Scientist: The target is the ATP synthase F1 complex delta/epsilon subunit N-terminal domain-containing protein from a Candidatus Saccharibacteria bacterium.

Target sequence: MAFGKKKAAVAPKEEAKPQKKEELKDEKGKPLMHVKVYAPFKNYFDEPAYSISAENHTGPFDILPRHHNFMTLMSACEMKIVAPTGDKTIRITRAVMHVKADQVVVFLDV

Starting minibinder: STIRIVFKKVSEQQMYATILRAQRAIDEDPRKRLLKFGAVDLPPEDGLPRIKVTFIIDDDGRIVILELIFLLN

The predicted pose of the binder on its target:
């Protein structure tokens, strides 16, 4: 009876003292970003995604992975999220979108 | 079109909620339709601080918040 197995060469990662930025990708290497859509007591989406399409005061826009940082008020729209788990549509009345690195937060006014 | 946050004793979620509260108050104020630039002073609500917000209304009638000041103490 031998245990422990888990081993694997855990290690070769002293790489990096330069902080390694983990890029989210799917199985085929396509870039992903982490998207969370929520209100104070309800989570509507919390998964990786390929893209978000939405609207703000300048009109329609899309967010893809590695977008530079910004924050915007969203206009009423049908926000579309394209994700490995399938496409999702969430009806927005008012929301704040905050993009930072490969994370996108959408906070809803419900 | 830069939101200026004057005070930072709030969490990111409180900041998002405060921005939305300001947007809703401006959207619902009937006087804003007569102005290109305005300000509102919102009382404390549900653990959120008192705020002042200034805004413009763009040529399409959309509200752009210029400055949001948290009024603490």
């Amino acid at each position: 009876m031998a245990f422990g197995k888990k081993k694997a060469a855990v290690a070769p990662k002293e790489e990096a003292k330069p902080q390694k930025k983990e890029e989210l990708k799917d199985e085929k290497g396509k870039p992903l970003m982490h998207v969370k859509v929520y209100a104070p007591f309800k989570n509507y989406f919390d998964e990786p995604a390929y893209s978000i399409s939405a609207e703000n005061h300048t009109g329609p826009f899309d967010i893809l992975p590695r977008h530079h940082n910004f924050m915007t008020l969203m206009s009423a729209c049908e926000m579309k999220i394209v994700a490995p788990t399938g496409d999702k549509t969430i009806r927005i009345t008012r929301a704040v979108m905050h993009v930072k690195a490969d994370q996108v937060v959408v906070f809803l006014d419900v | 079109s830069t939101i200026r946050i004057v005070f930072k004793k709030v969490s990111e979620q409180q900041m998002y909620a405060t921005i939305l509260r300001a947007q809703r108050a401006i959207d619902e104020d009937p006087r804003k339709r007569l102005l290109k630039f305005g300000a509102v002073d919102l009382p404390p609500e549900d653990g959120l601080p008192r705020i002042k917000v200034t805004f413009i209304i763009d040529d399409d009638g959309r509200i752009v918040i210029l400055e949001l000041i948290f009024l603490l103490n």

Colleague: Every structure and binding outcome here is an in silico prediction, with nothing measured.

Scientist: Is changing the binder's leucine 20 to tryptophan something I'd regret ordering?

Colleague: Probably; predicted binding gets worse. Leu20, on the binder's first helix, nestles against the target's Arg94, Ala95, Val96, Phe107 and Asp109. With tryptophan, no reliable binding pose emerges, which suggests the indole is too bulky for that spot. The starting sequence stays the working design.

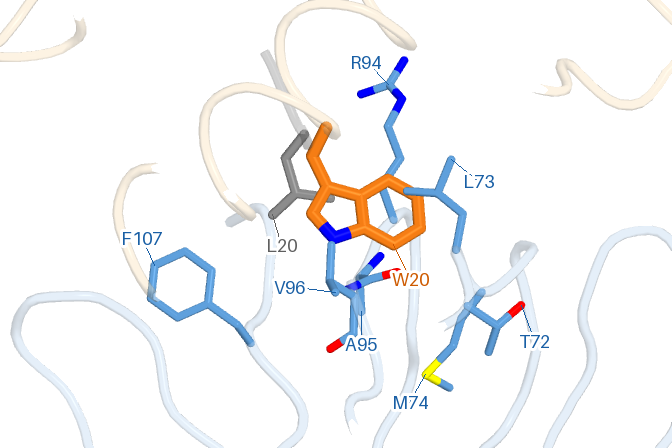
Leucine 20 to tryptophan, overlaid on the earlier pose near Arg94, Val96 and Phe107, with the old side chain gray, the new one orange and target residues blue. Here and below, any dashes link polar atoms that lie close in one sampled model; some don't hold up in repeat predictions, and the text doesn't count them.

Scientist: What would you expect from tyrosine 16 to isoleucine with arginine 62 to glutamine?

Colleague: Probably no change in predicted binding, so neither is kept. Tyr16, on the helix, hydrogen-bonds to the target's His98 and rests against Val105 and Phe107; isoleucine offers only nonpolar contact with Val96 and Phe107. Position 62, on the fourth strand, lets go of the target's His57. The binder shifts, perhaps compensating: its Glu12 trades the target's Lys100 for His98, and its Phe37 reaches Thr72 and Leu73.

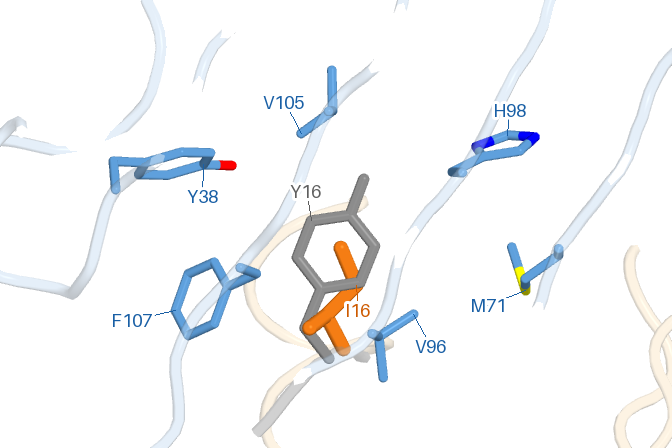
Tyrosine 16 to isoleucine, near the target's Val96, His98 and Phe107.

Scientist: Any binding penalty from leucine 20 to phenylalanine plus glutamate 28 to alanine?

Colleague: Yes, a predicted penalty, and no dependable pose. Glu28, further along the helix, has no lasting target contact to lose. I suspect another aromatic ring crowding the leucine's site, though the pair doesn't isolate that.

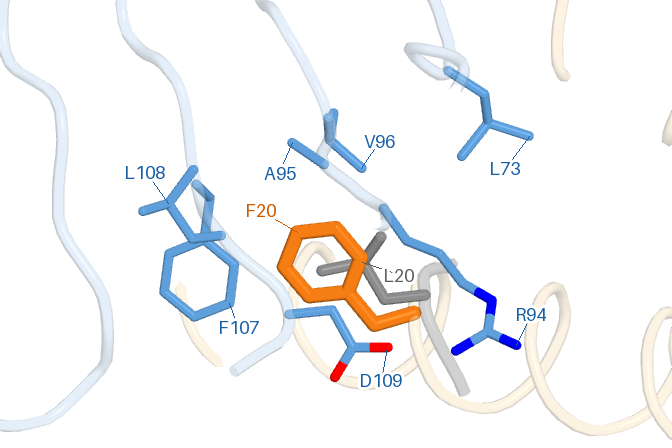
Leucine 20 to phenylalanine, overlaid on the earlier pose near the target's Arg94, Val96 and Phe107.

Scientist: Would I regret ordering glutamate 12 to serine?

Colleague: Not really; predicted binding is about unchanged. Glu12, early in the helix, forms a salt bridge with the target's Lys100, while the short, neutral serine makes no persistent contact. That bridge seems dispensable, but with no gain the working design keeps glutamate.

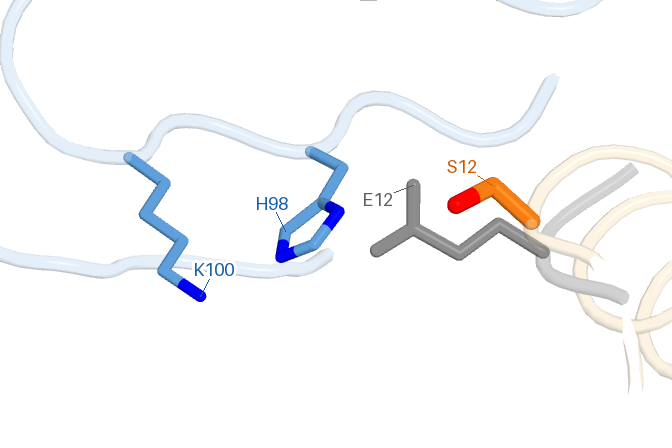
Glutamate 12 to serine, near the target's His98 and Lys100.

Scientist: What would methionine 15 to phenylalanine with leucine 20 to valine do to binding?

Colleague: Probably weaken it; the prediction finds no convincing pose. Met15 lies on the helix against the target's Met71, where a rigid ring may fit less well than a flexible chain. Valine may also be too short to fill the leucine's place by Val96 and Phe107. Either could be responsible.

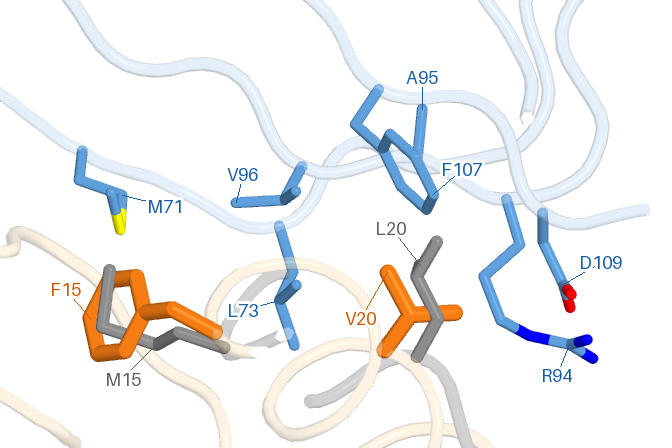
Leucine 20 to valine and methionine 15 to phenylalanine, near the target's Met71, Val96 and Phe107.

Scientist: Any penalty from glutamine 23 to tyrosine together with arginine 24 to glutamate?

Colleague: Yes, modelled binding drops and the pose becomes uncertain. On the helix, Gln23 touches the target's Leu73, while Arg24 lies against Arg94, despite their like charges, and forms a salt bridge with Asp109. Glutamate might suit Arg94 but repel Asp109, and tyrosine might crowd Leu73. I can't separate those effects.

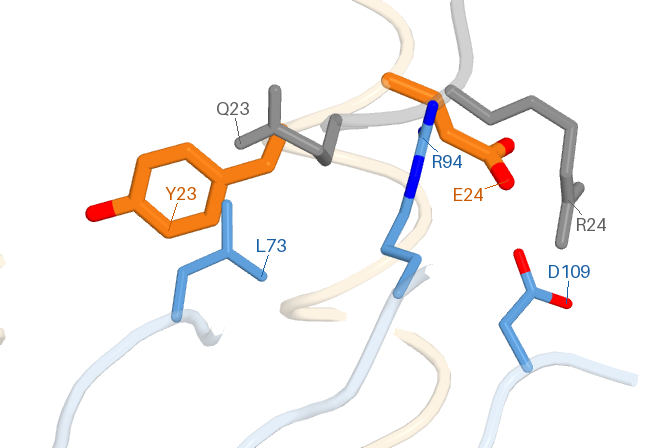
Arginine 24 to glutamate and glutamine 23 to tyrosine, near the target's Leu73, Arg94 and Asp109.

Scientist: Is glutamate 12 to tyrosine with glutamate 28 to glutamine an order I'd regret?

Colleague: Probably; binding is predicted to worsen, with no trustworthy pose. Tyrosine can't form the salt bridge to the target's Lys100, but serine gives that up without cost. The ring's bulk may matter, or perhaps the charge removed at 28, although Glu28 has no regular partner on the target.

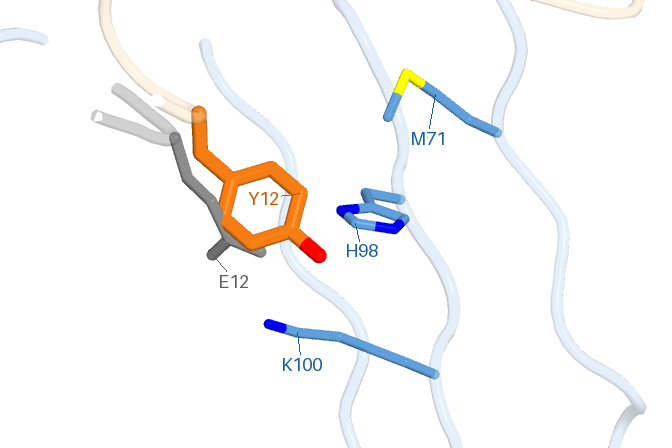
Glutamate 12 to tyrosine, overlaid on the earlier pose near the target's Met71, His98 and Lys100.

Scientist: What do you expect from glutamate 12 to threonine plus tyrosine 16 to isoleucine?

Colleague: Weaker predicted binding, without a settled pose. The variant removes the groups that bond to the target's Lys100 and His98. Ile16 is tolerated alongside Gln62, where Glu12 picks up His98, so threonine may deny it that fallback. Both new residues also branch at the beta carbon, which helices tend to disfavor.

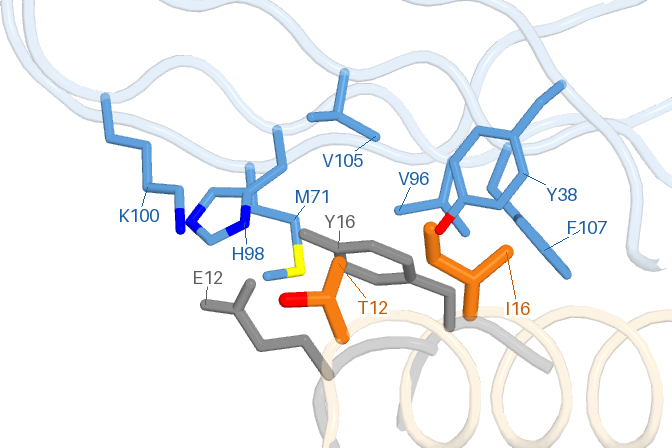
Tyrosine 16 to isoleucine and glutamate 12 to threonine, overlaid on the earlier pose near the target's His98, Lys100 and Phe107.

Scientist: Any penalty from glutamine 13 to glutamate with glutamine 23 to asparagine?

Colleague: None predicted, and no bonus either. These helix positions keep their contacts with the target's Phe107 and Leu73, respectively. Glu13 adds a hydrogen bond to Tyr38, and Asn23 one to Arg94, but the pose moves and the binder's Arg62 leaves His57. Gains and losses may cancel, and the working design stays put.

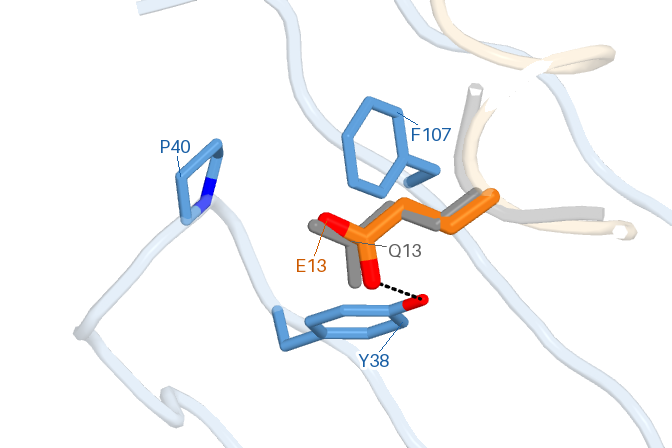
Glutamine 13 to glutamate, near the target's Tyr38, Pro40 and Phe107.

Scientist: Would I regret methionine 15 to phenylalanine on its own?

Colleague: Probably; predicted binding falls and no credible pose remains. The contact with the target's Met71 apparently suits a pliable chain better than a ring. Since this substitution is harmful alone, its earlier pairing tells us little about valine at 20.

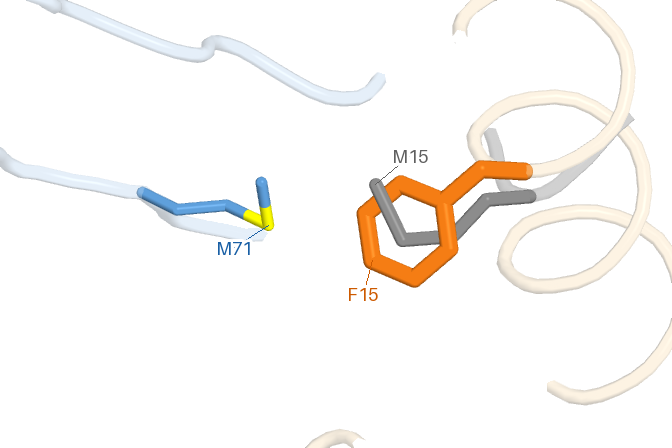
Methionine 15 to phenylalanine, beside the target's Met71.

Scientist: What should alanine 17 to phenylalanine with arginine 62 to lysine do?

Colleague: Probably weaken binding; the modelled pose is unreliable. Ala17 puts just a methyl group between the helix and the target's Phe107, so a ring could well collide. Lysine keeps the charge at 62 but may not reproduce the hydrogen bond to the backbone of the target's His57. Crowding seems likelier, though neither substitution is isolated.

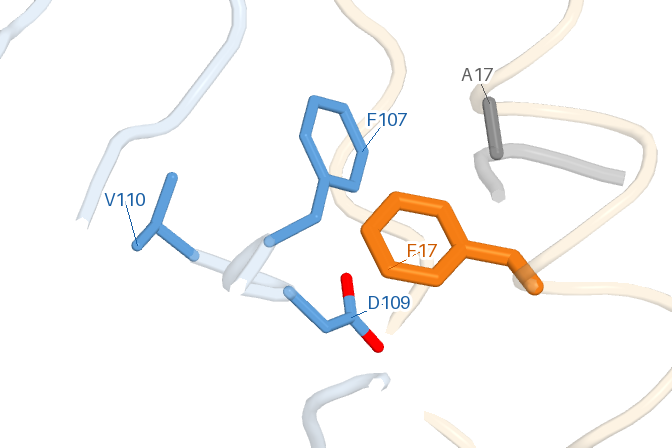
Alanine 17 to phenylalanine, overlaid on the earlier pose near the target's Phe107, Asp109 and Val110.

Scientist: Any binding penalty from glutamate 12 to aspartate?

Colleague: None expected, nor any bonus. Though a carbon shorter, aspartate still forms the salt bridge with the target's Lys100. Glutamate stays in the working design.

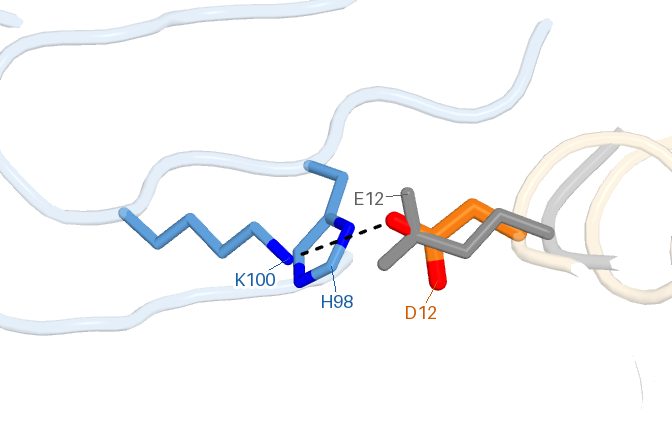
Glutamate 12 to aspartate, near the target's His98 and Lys100.

Scientist: And would I regret glutamate 12 to valine?

Colleague: Probably; predicted binding is worse, with the pose in doubt. Given serine's result, losing the bridge to the target's Lys100 can't be the whole explanation. A nonpolar, beta-branched residue may suit neither the helix nor these polar surroundings. Branching could also contribute to the threonine variant's result.

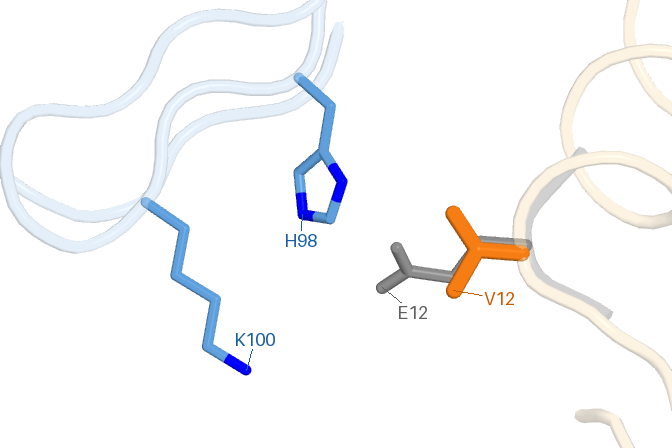
Glutamate 12 to valine, near the target's His98 and Lys100.

Scientist: What would you expect from glutamine 13 to alanine with glutamine 23 to serine?

Colleague: Much stronger predicted binding, and this variant becomes the working design. Where Gln13 leans on the target's Phe107, alanine only grazes it and Tyr38. Ser23 retains the Leu73 contact. The binder's Thr2 gains a hydrogen bond to the backbone of the target's Met71, and its Ile3 and Tyr16 now press against that methionine, while Arg62 loses its hydrogen bond to His57. Smaller side chains may let the binder seat better, but the credit belongs to the pair.

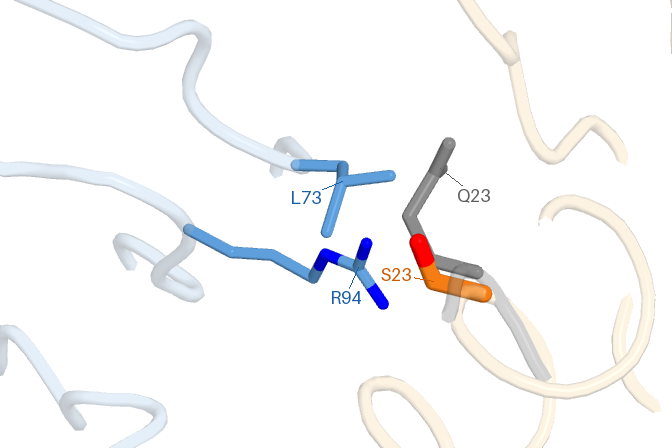
Glutamine 23 to serine, near the target's Leu73 and Arg94.

Scientist: Any penalty from the binder's leucine 71 to glutamine?

Colleague: Yes, a large predicted one. Neither residue holds a target contact from this position on the fourth strand, yet the binder's Thr2 and Ile3 lose contacts with the target's Phe70 and Met71. A polar amide replacing leucine may disturb the binder's own packing, which would make the effect indirect.

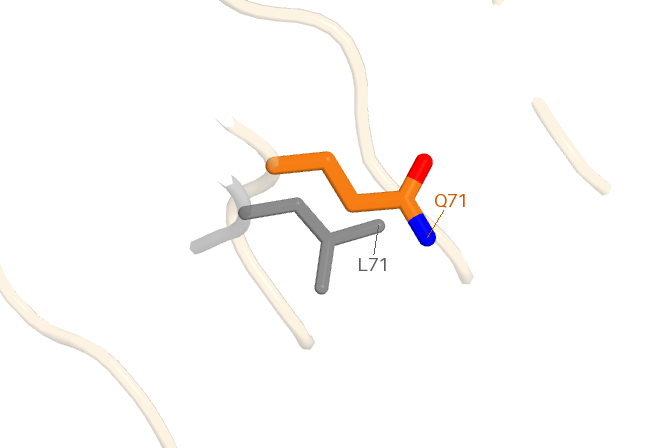
Leucine 71 to glutamine, with no target residue close enough to show.

Scientist: Is lysine 32 to methionine something I'd regret ordering?

Colleague: No, it improves predicted binding and joins the working design. Position 32, on the second strand, has no sustained target contact before or after. The pose adjusts: the binder's Ala13 settles against the target's Tyr38, and its Phe37 against Met71 and Thr72, while Thr2 and Ile3 give up their backbone hydrogen bonds with Met71. The contacts don't reveal why removing this charge helps.

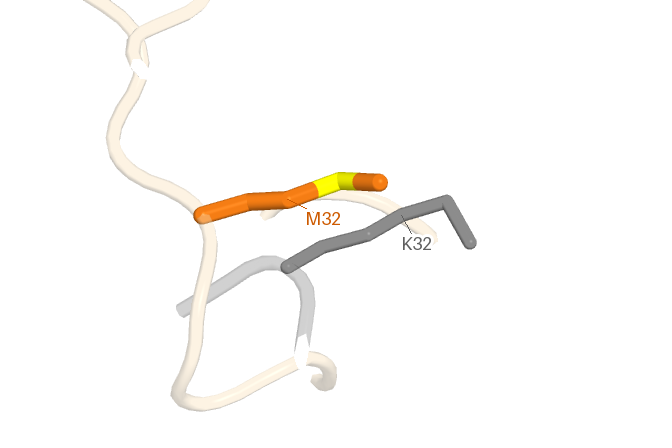
Lysine 32 to methionine, with no target residue close enough to show.

Scientist: What would arginine 24 to alanine do to binding strength?

Colleague: Weaken it greatly, by prediction, leaving no dependable pose. In the current working design, Arg24 lies against the target's Arg94 without the earlier Asp109 salt bridge. Alanine would relieve the like-charge repulsion, so the result suggests that the long side chain's packing matters more.

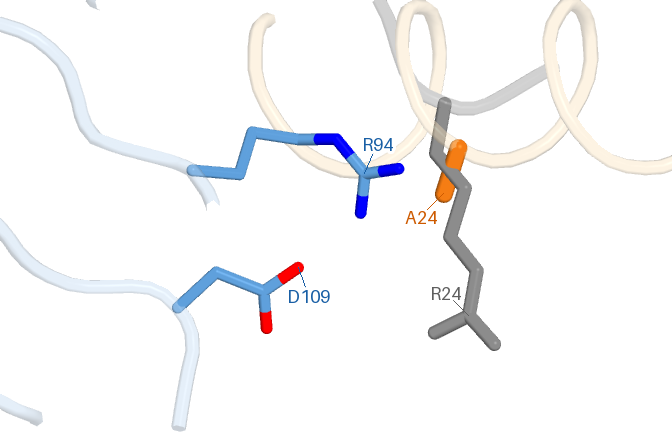
Arginine 24 to alanine, near the target's Arg94 and Asp109.

Scientist: Any penalty from tyrosine 16 to isoleucine with arginine 24 to glutamate?

Colleague: Yes, a large predicted penalty, and no clear pose. Isoleucine can't hydrogen-bond to the target's His98, and is smaller than the ring covering Val96, Val105 and Phe107. Glutamate gives up arginine's reach along Arg94 and brings a negative charge near Asp109. Either could contribute, though every variant replacing Arg24 fares worse.

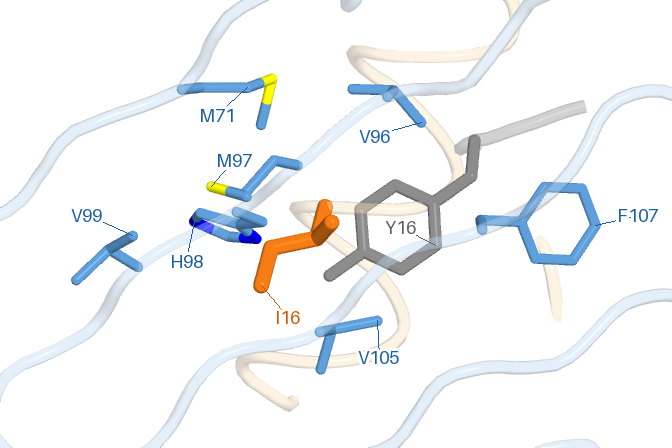
Tyrosine 16 to isoleucine, overlaid on the earlier pose near the target's Val96, His98, Val105 and Phe107.

Scientist: Which design comes out best overall?

Colleague: The one carrying glutamine 13 to alanine, glutamine 23 to serine and lysine 32 to methionine. It is predicted to bind far better than the start, with a confidently modelled interface.

Final sequence: STIRIVFKKVSEAQMYATILRASRAIDEDPRMRLLKFGAVDLPPEDGLPRIKVTFIIDDDGRIVILELIFLLN

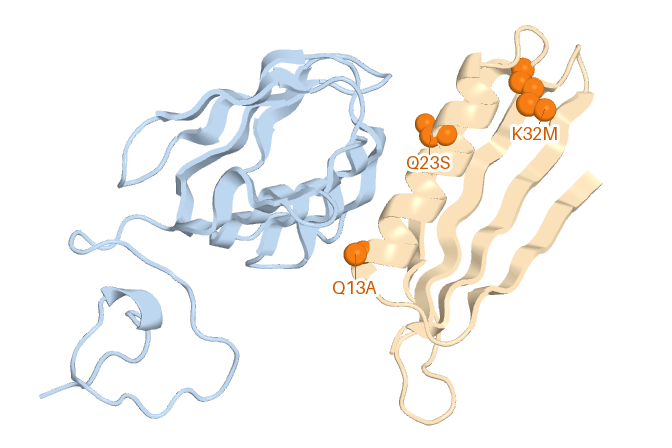
The final complex, with the target pale blue, the binder pale orange and the side chains that differ from the start as orange spheres.

Scientist: So what does this target want from a binder?

Colleague: The predictions favor a helix laid across its largely nonpolar strand surface. The binder's Leu20 sits against Val96 and Phe107, Ala17 fits close to Phe107, and Tyr16 combines ring packing with a hydrogen bond to His98, though isoleucine passes there in one pairing. The binder's Ile19, Phe37 and Ala39 cover the target's Met71, with Phe37 extending to Thr72 and Leu73.

Around that center, they favor small residues at binder positions 13 and 23, taken together, and a long arginine at 24 beside the target's Arg94, which also forms a salt bridge with the binder's Asp27. Position 12 accepts an acid facing Lys100, or a small polar serine. Away from the interface, methionine is preferred to lysine at 32, and leucine to glutamine at 71.

They disfavor tryptophan at 20, phenylalanine at 15, valine at 12 and alanine at 24. Phenylalanine at 17 or 20, tyrosine at 12 or 23, and glutamate at 24 also look risky, though that evidence comes only from paired substitutions.